# Designing an antibody Fv against a Ktedonobacter protein

The target is a 3-keto-disaccharide hydrolase domain-containing protein from Ktedonobacter sp.

Target sequence, possibly a single domain: MNTNFSDFTYQVTMQIARGDFAGITFRGDDANSRYYSYIFAQDGSYILFLYTSGTHPKTLKSGTASQFNTSSGQSNDIGVVARGSSISLYANKQEIATVTDSTFSSGQIGTIVYNTGNAVEAVYSNLKVWTF

Starting Fv, numbered sequentially along each chain: VH: EVQLQESGPSLVKPSQTLSLTCSVTGDSVTSLFWSWIRKFPGNKLEYMGYIDLEENTNYHPSLKSRISITRDTSKNQYYLQLNSVTTEDTATYYCARGFIGYWGQGTSVTVSS VL: DIVLTQSPATLSVTPGDSVSLSCRASQSVEDLLHWYQQKSHESPRLLIKYASTLMSGIPSRFSGSGSGTDFTLSINSVETEDFGMYFCQQTHSENLTFGGGTKLEIK

Modelled complex:
Amino acid sequence: MNTNFSDFTYQVTMQIARGDFAGITFRGDDANSRYYSYIFAQDGSYILFLYTSGTHPKTLKSGTASQFNTSSGQSNDIGVVARGSSISLYANKQEIATVTDSTFSSGQIGTIVYNTGNAVEAVYSNLKVWTF
Amino acid sequence: EVQLQESGPSLVKPSQTLSLTCSVTGDSVTSLFWSWIRKFPGNKLEYMGYIDLEENTNYHPSLKSRISITRDTSKNQYYLQLNSVTTEDTATYYCARGFIGYWGQGTSVTVSS
Amino acid sequence: DIVLTQSPATLSVTPGDSVSLSCRASQSVEDLLHWYQQKSHESPRLLIKYASTLMSGIPSRFSGSGSGTDFTLSINSVETEDFGMYFCQQTHSENLTFGGGTKLEIK
């Protein structure tokens, strides 16, 4: 997705077939490594990262989500609602958390995988974006 | 399956630094989080903190001034450092994968002069 | 910190009895409450995650219920291998906490 979004709902269906961590990015500028990243591991743990130029990412939120289906081979819907500085995190259409961060107000959406030395495979489908 | 093994000294003197290593082996060794937990005499458990995949850390507020968790991905190890120990730090120390369910065998540490 | 209060502290039973162990949170942890068993000289073993989800390999005589602040671990027809310590854990807050434990012992 190469479109600029400010306030939106962004949802995908995601399956982590093998490997480490996968998720979505939003309000991003990939050329400068500036974006939010919302990722899951297969065990239902999650992180919301903030990437800014010249720094390690800041953790804005992390935890475990019982809403995430950890059964082998299962897909999960993951999503974000961004309204101004309010960022709400979703798994399977249920809210997990809401945080406040005003660092980025608009940018690109996308998908992301993290490889920490193992092969990673994630499948994405049903990508949907609604603006306000 | 993932296996976790703690190693380090069993006896540390007061005011010294406790240093422990967690060695990780198994099919898949990656997790978003890697944790340290300790069990005091009397069966009280305390979650000490964790390190994530980007080396950001979160520490229990009571330990924040003297704890450090680090990792070395090339050795597939992560580490606990606890500065300025007292006898109240005597405990069994566990490393754990993530927040729920995957603990090492534990290593007993006594803080005594 | 979210305080988890386990009761009773000690529960003495005969094999074959059915028991319930309580964990009460000082504020809502939703369903982010997990149960562990720890036998002497062993690491804690996860029995139940997310209040009621039984882990693979755990006997069906174990079950969990509750949400919010009040949680129960039930053991139907206690066996001799079940004696030991039982802990609850919450993962709702940034500062993860454990209960004080319930010792299940032979009468």
């Amino acid at each position: 997705m190469n479109t600029n979004f400010s306030d939106f709902t962004y949802q995908v269906t995601m399956q982590i077939a093998r490997g480490d961590f996968a998720g979505i990015t939003f309000r991003g500028d990939d050329a400068n490594s500036r974006y939010y990243s919302y990722i899951f591991a297969q065990d239902g743990s999650y992180i919301l990262f903030l990437y800014t130029s010249g720094t390690h990412p800041k953790t804005l939120k992390s935890g475990t989500a019982s809403q995430f289906n950890t059964s082998s081979g299962q897909s999960n819907d993951i999503g974000v609602v961004a309204r101004g500085s309010s960022i709400s995190l979703y798994a399977n259409k249920q809210e997990i958390a809401t945080v406040t961060d005003s660092t980025f107000s608009s940018g690109q959406i996308g998908t992301i995988v993290y490889n920490t030395g193992n092969a990673v495979e994630a499948v994405y489908s049903n990508l949907k974006v609604w603006t306000f | 399956e993932v296996q976790l093994q703690e190693s380090g000294p069993s006896l540390v003197k007061p005011s010294q630094t406790l240093s422990l290593t967690c060695s990780v082996t198994g099919d898949s060794v990656t997790s978003l989080f890697w944790s340290w937990i300790r069990k005091f005499p009397g069966n009280k458990l305390e979650y000490m903190g964790y390190i994530d995949l980007e080396e950001n850390t979160n520490y229990h507020p009571s330990l924040k001034s003297r704890i450090s968790i680090t990792r070395d991905t090339s050795k597939n190890q992560y580490y606990l450092q606890l500065n300025s120990v007292t006898t109240e730090d005597t405990a069994t120390y566990y490393c754990a994968r993530g927040f729920i369910g995957y603990w090492g065998q534990g290593t007993s540490v006594t803080v005594s002069s | 910190d979210i305080v988890l209060t386990q009761s009773p502290a000690t529960l003495s039973v005969t094999p074959g009895d059915s028991v319930s162990l309580s964990c009460r949170a000082s504020q809502s942890v939703e369903d982010l409450l997990h149960w562990y068993q720890q036998k002497s000289h062993e690491s804690p073993r996860l029995l139940i995650k997310y209040a009621s989800t039984l882990m693979s390999g755990i006997p069906s005589r174990f079950s969990g219920s509750g949400s919010g602040t009040d949680f129960t671990l039930s053991i139907n027809s206690v066996e001799t291998e079940d004696f030991g310590m039982y802990f609850c854990q919450q993962t709702h807050s940034e500062n993860l906490t454990f209960g004080g434990g319930t010792k299940l012992e032979i009468k």

All structures and binding changes here come from a model's assessment of each mutant's interface, not from measurement.

## CDR-L2 and the heavy-chain loops

With the starting Fv as the baseline, what happens when heavy-chain S28L is paired with light-chain Y50S?

Prediction: Computed binding goes down sharply. Light-chain Y50, in CDR-L2, rests against target A65 and S66, while heavy-chain S28, in CDR-H1, has no lasting contact. The model cannot place the mutant reliably. Losing the broad tyrosine ring is a plausible cause, but this pair cannot separate the two mutations. The baseline stays.

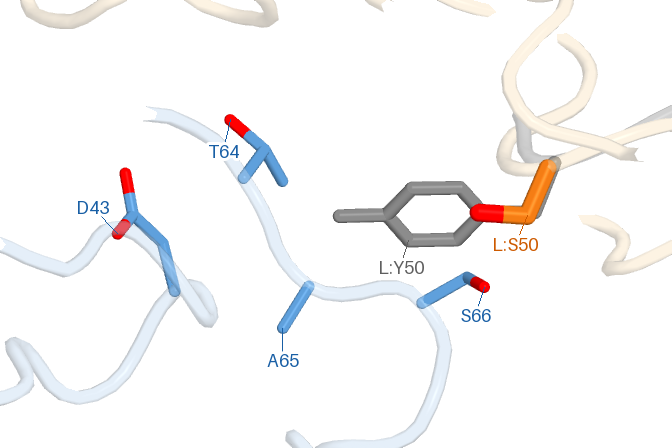
Light-chain Y50S near target D43, T64, A65 and S66, with the old side chain in gray, the new one in orange and target residues in blue. In every panel, a dashed line is a polar contact in that particular model; the discussion ignores those that don't recur across predictions.

Does moving a methyl branch matter, as in heavy-chain L53I in CDR-H2?

Prediction: The mutation is predicted to improve binding. The leucine lies against target F21, I39, F49 and Y114. Isoleucine keeps all three aromatic partners and exchanges I39 for I47. Nearby, heavy-chain F33 gains target F21, while heavy-chain L32 gives up target I39, A41 and S45. Branching closer to the backbone may suit the shape of this hydrophobic patch. This mutant becomes the baseline.

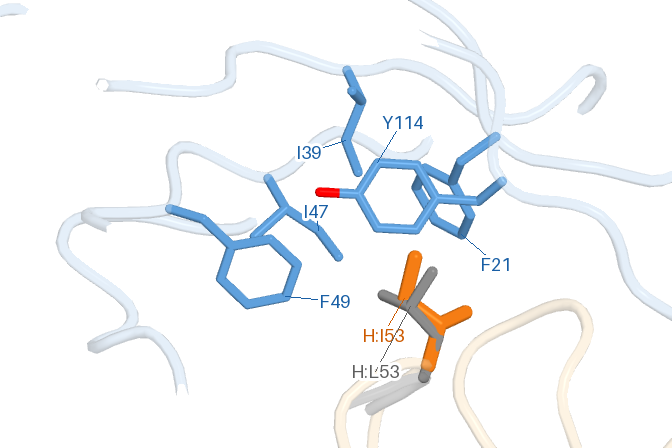
Heavy-chain L53I among target F21, I39, I47, F49 and Y114.

What about heavy-chain N56D in CDR-H2 together with light-chain N95L in CDR-L3?

Prediction: The mutant is far less likely to bind, by the model. Heavy-chain N56 hydrogen-bonds to target T59 and the backbone of P57, whereas light-chain N95 has no stable partner on the target. No trustworthy complex emerges for the mutant. Aspartate lacks the amide's hydrogen-bond donor, which could matter beside a backbone carbonyl, though the light-chain change may also contribute. Neither is kept.

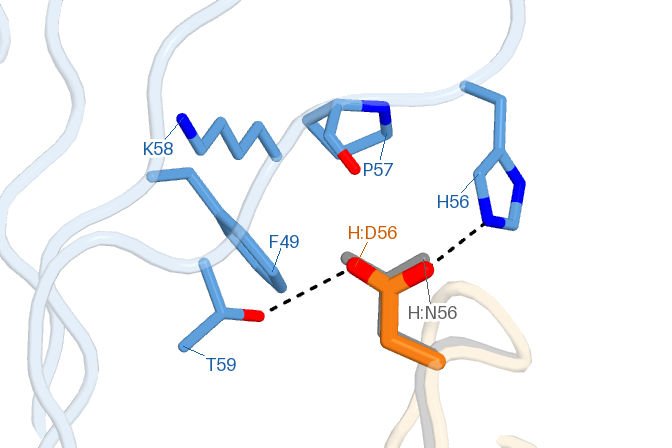
Heavy-chain N56D beside target F49, H56, P57, K58 and T59.

## The rim of the interface

How does light-chain E94H, in CDR-L3, fare?

Prediction: Predicted affinity falls steeply. The glutamate only grazes target K61 and S62, yet with histidine the model finds no convincing binding arrangement. A negative charge near the lysine may help, but such light contact does not explain so large a loss. E94 stays.

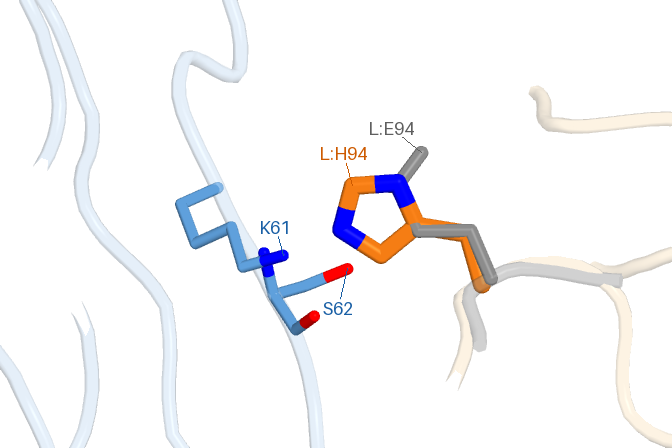
Light-chain E94H near target K61 and S62, with the mutant laid onto the earlier design's pose.

What follows if CDR-H1 trades a charge for a hydroxyl, with heavy-chain D27T?

Prediction: The calculation disfavors the mutation. The aspartate brushes target N118, and threonine makes no consistent contact. That small difference says little about the cause, although the aspartate might help shape its own loop. The baseline is unchanged.

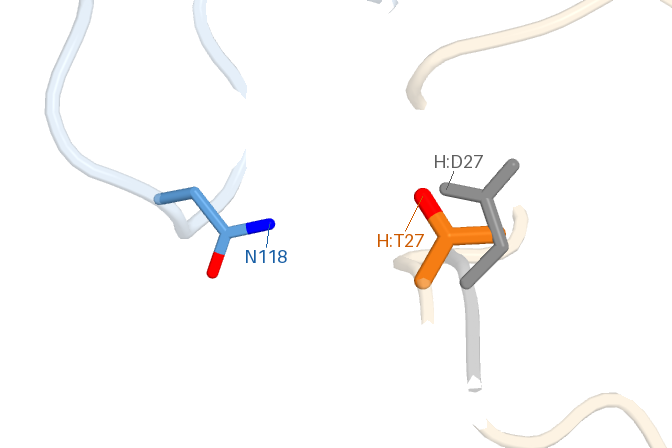
Heavy-chain D27T near target N118.

## CDR-H2 beside the target's H56 loop

What does heavy-chain E54V do?

Prediction: Computed binding goes up. The glutamate sits against target F49 and P57, hydrogen-bonds to target Y51, and uses its backbone to bond to target H56. Valine loses both bonds but keeps the two nonpolar contacts. A compact hydrocarbon probably suits those rings better than a carboxylate, which is costly to pull out of water. Hydrogen bonds are not always a net gain. The baseline now carries heavy-chain L53I/E54V.

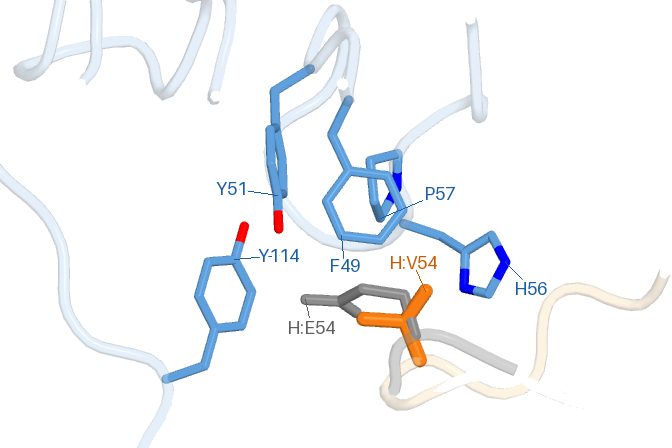
Heavy-chain E54V with target F49, Y51, H56, P57 and Y114.

And two residues along, what is the effect of heavy-chain N56S?

Prediction: This change is predicted to impair binding. In the current baseline, the asparagine hydrogen-bonds to target H56, T59 and the backbone of P57. Serine only skims those residues. It is polar too, but apparently too short to replace an amide that can donate and accept bonds at once. Together with the earlier aspartate mutant, this points to a need for both reach and a donor. N56 is retained.

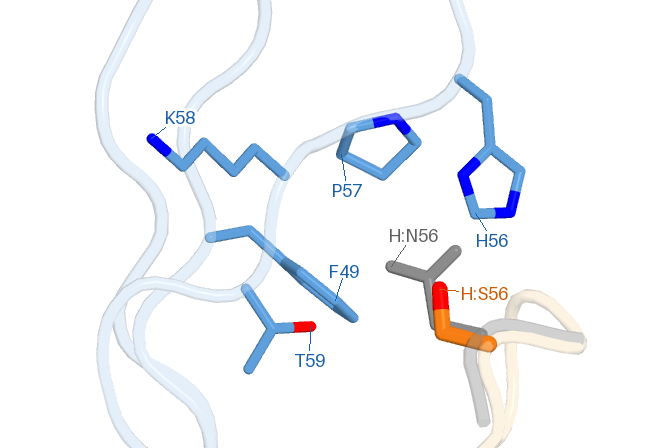
Heavy-chain N56S beside target F49, H56, P57, K58 and T59.

## CDR-L1 and CDR-L2

What comes of reversing a charge in CDR-L1, with light-chain E30R?

Prediction: Predicted affinity is essentially unchanged. The glutamate has no regular contact with the target, while the longer arginine reaches the backbone of target E95 and forms a hydrogen bond. Meanwhile, light-chain framework residue K49 loses its bond to target T70. The gain and loss may offset each other, and the baseline keeps its glutamate.

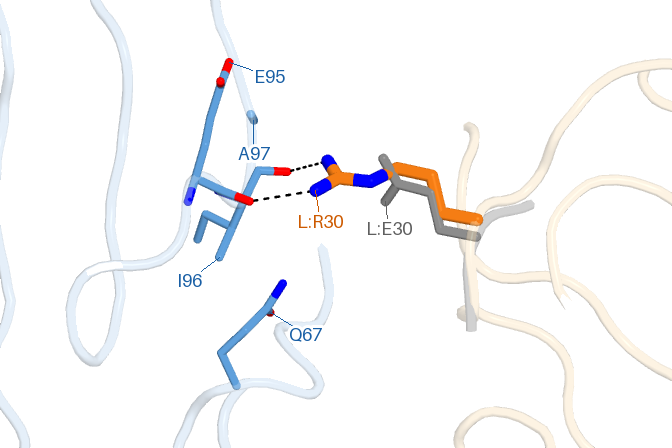
Light-chain E30R near target Q67, E95, I96 and A97.

How does CDR-L2 respond to light-chain Y50N?

Prediction: The mutant is strongly disfavored by the calculation. In the baseline, the tyrosine spans target T64, A65 and S66, but asparagine covers only S66. Heavy-chain I100 also loses contact with target T64. The ring seems both to cover this stretch and to help seat the neighboring CDR-H3. The mutation is dropped.

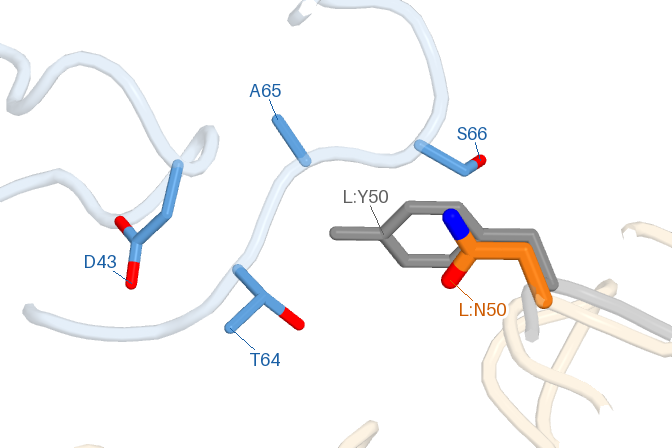
Light-chain Y50N beside target D43, T64, A65 and S66.

What about a branched side chain at the same position, light-chain Y50T?

Prediction: Computed binding goes down by a wide margin. Threonine likewise holds only target S66. Target T64 also loses its packing with heavy-chain F99 and I100 and its hydrogen bond with light-chain T91. Serine, asparagine and threonine are all small and polar, so the likely common problem is the missing ring, whose removal here disturbs both chains. Y50 stays.

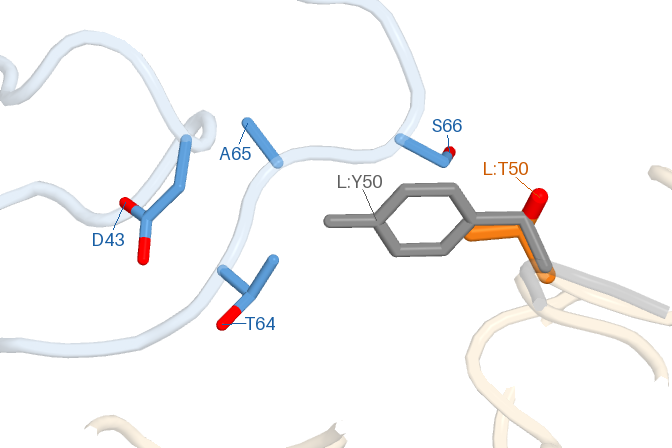
Light-chain Y50T beside target D43, T64, A65 and S66.

## CDR-H2 and CDR-H3

What happens with two aromatic rings in CDR-H2, heavy-chain I53F/V54F?

Prediction: Predicted affinity falls. Heavy-chain I53 touches target F21, I47, F49 and Y114, but phenylalanine retains only F21. At position 54, the new ring keeps target F49 and P57 and adds Y114, along with a backbone hydrogen bond to target H56. Two rigid rings may be too bulky to settle side by side, though neither is tested alone. The baseline keeps isoleucine and valine.

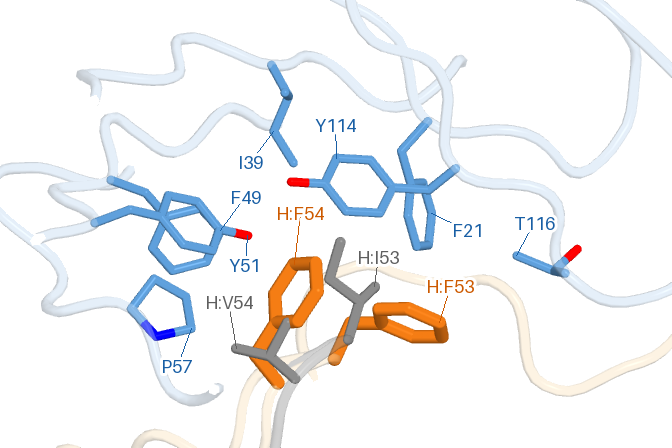
Heavy-chain I53F/V54F with target F21, I39, F49, Y51, P57, Y114 and T116.

How does heavy-chain F99L, in CDR-H3, combine with light-chain E30R?

Prediction: The model rates binding about the same. Leucine lies on target G63 and T64 just as phenylalanine does, although heavy-chain I100 slips off target T64. The arginine bonds to the backbone of target E95 and I96, where glutamate has no partner. Since E30R alone is also neutral, position 99 appears to tolerate a nonaromatic hydrophobe. The pair is not adopted.

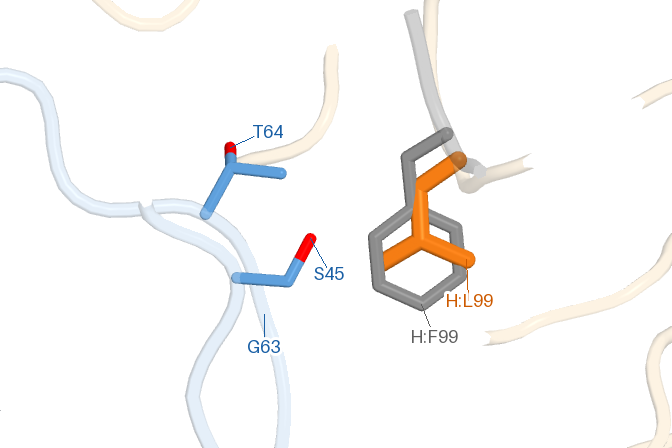
Heavy-chain F99L near target S45, G63 and T64.

What if an acid in CDR-H2 becomes its amide, through heavy-chain D52N?

Prediction: The mutation is predicted to impair binding severely. The aspartate makes only glancing contact with target I47, F49 and T59, and the mutant cannot be positioned with any confidence. The contacts do not account for this. Perhaps the carboxylate organizes the loop that presents heavy-chain residues 53 to 56. D52 remains.

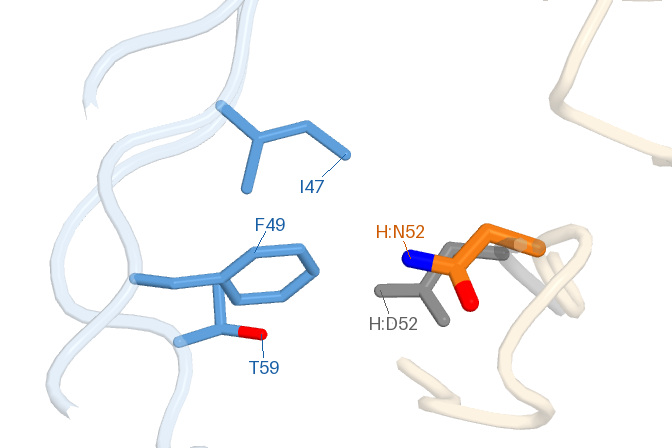
Heavy-chain D52N near target I47, F49 and T59, with the mutant laid onto the earlier design's pose.

## CDR-L1, CDR-H1 and neighboring positions

What is the result of light-chain L32F in CDR-L1?

Prediction: By the model, this mutant is much less likely to bind. Leucine just reaches target T64 and S66, and phenylalanine yields no dependable complex. The ring may crowd a region already occupied by light-chain Y50 and T91, so a light contact need not mean spare room. The baseline holds.

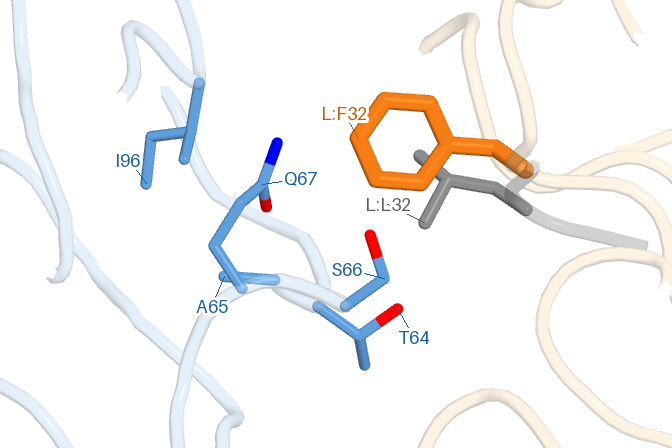
Light-chain L32F near target T64, A65, S66, Q67 and I96.

What happens when heavy-chain W34Y, in CDR-H1, accompanies light-chain E30R?

Prediction: The pair is favored by the calculation. Neither tryptophan nor tyrosine at heavy-chain 34 has a persistent target contact. The arginine adds a hydrogen bond to the backbone of target I96, and heavy-chain D52 gains one to target T59. On the other side, light-chain K49 loses its bond to target T70, and heavy-chain D27 comes close to the similarly charged target D20.

Because E30R alone is neutral, W34Y seems to contribute, perhaps by adjusting how the heavy-chain loops sit. It is never tested alone, so it may need the arginine. Both mutations enter the baseline.

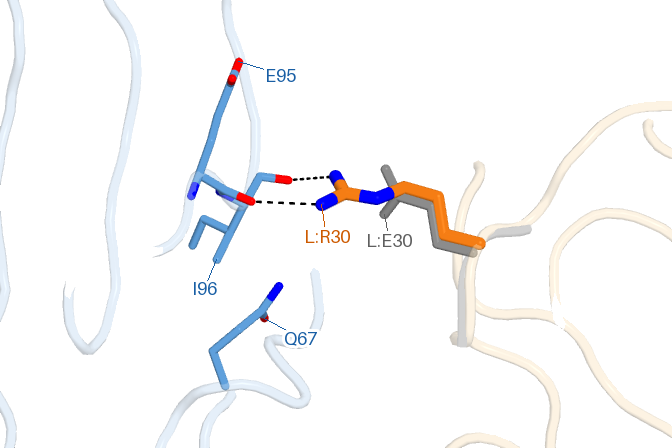
Light-chain E30R near target Q67, E95 and I96.

How about a larger ring next door in CDR-H1, heavy-chain F33W?

Prediction: Predicted affinity falls a long way. Tryptophan touches the same target residues as phenylalanine: S45, I47 and S62. The losses lie elsewhere, as heavy-chain S31 leaves target D20, heavy-chain L32 leaves target D43, and light-chain Y50 leaves target A65. The larger ring may prop the surfaces apart. F33 is kept.

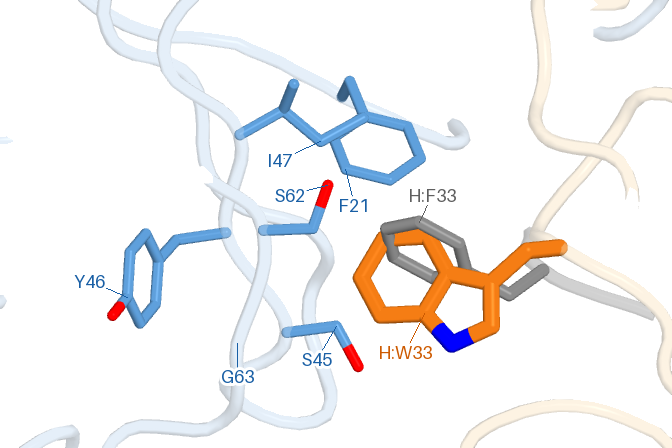
Heavy-chain F33W with target F21, S45, Y46, I47, S62 and G63.

How does heavy-chain D52N behave in the updated baseline?

Prediction: Computed binding goes down, though less drastically than before. Both aspartate and asparagine hydrogen-bond to target T59, and heavy-chain N56 even gains a bond to that residue's backbone. Again the contacts leave the loss unexplained, but both backgrounds suggest that the carboxylate itself matters. The baseline is retained.

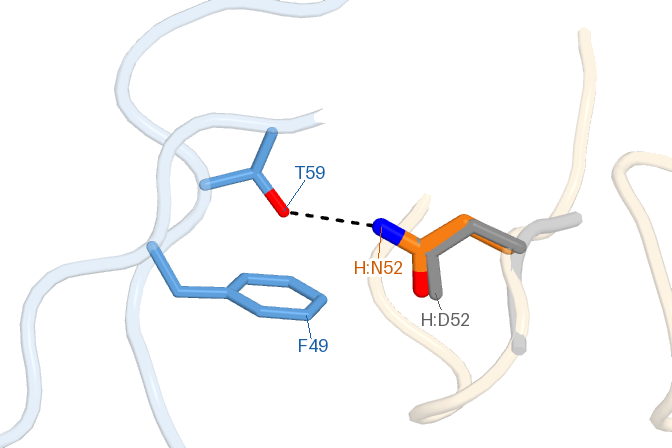
Heavy-chain D52N beside target F49 and T59.

## The interface as a whole

The best design overall carries heavy-chain W34Y/L53I/E54V and light-chain E30R. Its computed binding is far above that of the starting Fv, and its interface is modelled with confidence.

Final sequence: VH: EVQLQESGPSLVKPSQTLSLTCSVTGDSVTSLFYSWIRKFPGNKLEYMGYIDIVENTNYHPSLKSRISITRDTSKNQYYLQLNSVTTEDTATYYCARGFIGYWGQGTSVTVSS VL: DIVLTQSPATLSVTPGDSVSLSCRASQSVRDLLHWYQQKSHESPRLLIKYASTLMSGIPSRFSGSGSGTDFTLSINSVETEDFGMYFCQQTHSENLTFGGGTKLEIK

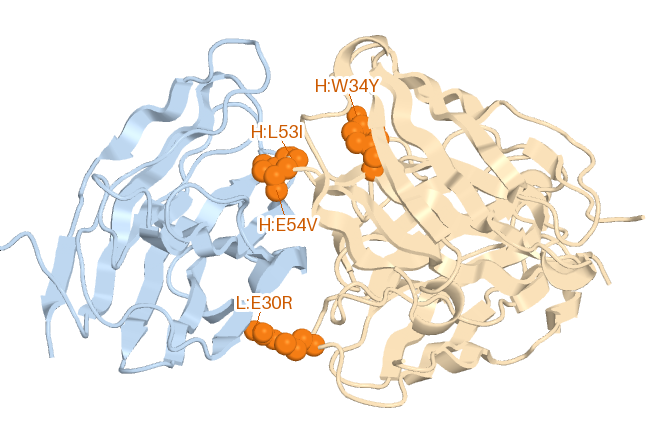
The whole final complex, with the target in pale blue, the binder in pale orange and the side chains that differ from the start as orange spheres.

So what does this target want from a binder? On its hydrophobic patch of F21, I47, F49, P57 and Y114, the predictions favor compact branched side chains: isoleucine at heavy-chain 53 and valine at 54. Phenylalanine at heavy-chain 33 covers the adjoining target S45, I47 and S62. Along target H56, P57 and T59, they favor the amide of heavy-chain N56, with aspartate at heavy-chain 52.

Across target T64 to S66, the predictions favor the ring of light-chain Y50. Heavy-chain F99 and I100 add nonpolar packing on target T64, with leucine apparently tolerated at 99, while light-chain T91 and D31 hydrogen-bond to target T64 and S66, respectively. At the rim, the model prefers to keep heavy-chain D27 and light-chain E94, which now bonds to the backbone of target S62. Light-chain R30 is favored only in company with heavy-chain Y34.

The predictions argue against small polar residues at light-chain 50, serine at heavy-chain 56, and neutralizing heavy-chain D52. They also disfavor extra bulk: tryptophan at heavy-chain 33, phenylalanine at light-chain 32, or paired phenylalanines at heavy-chain 53 and 54.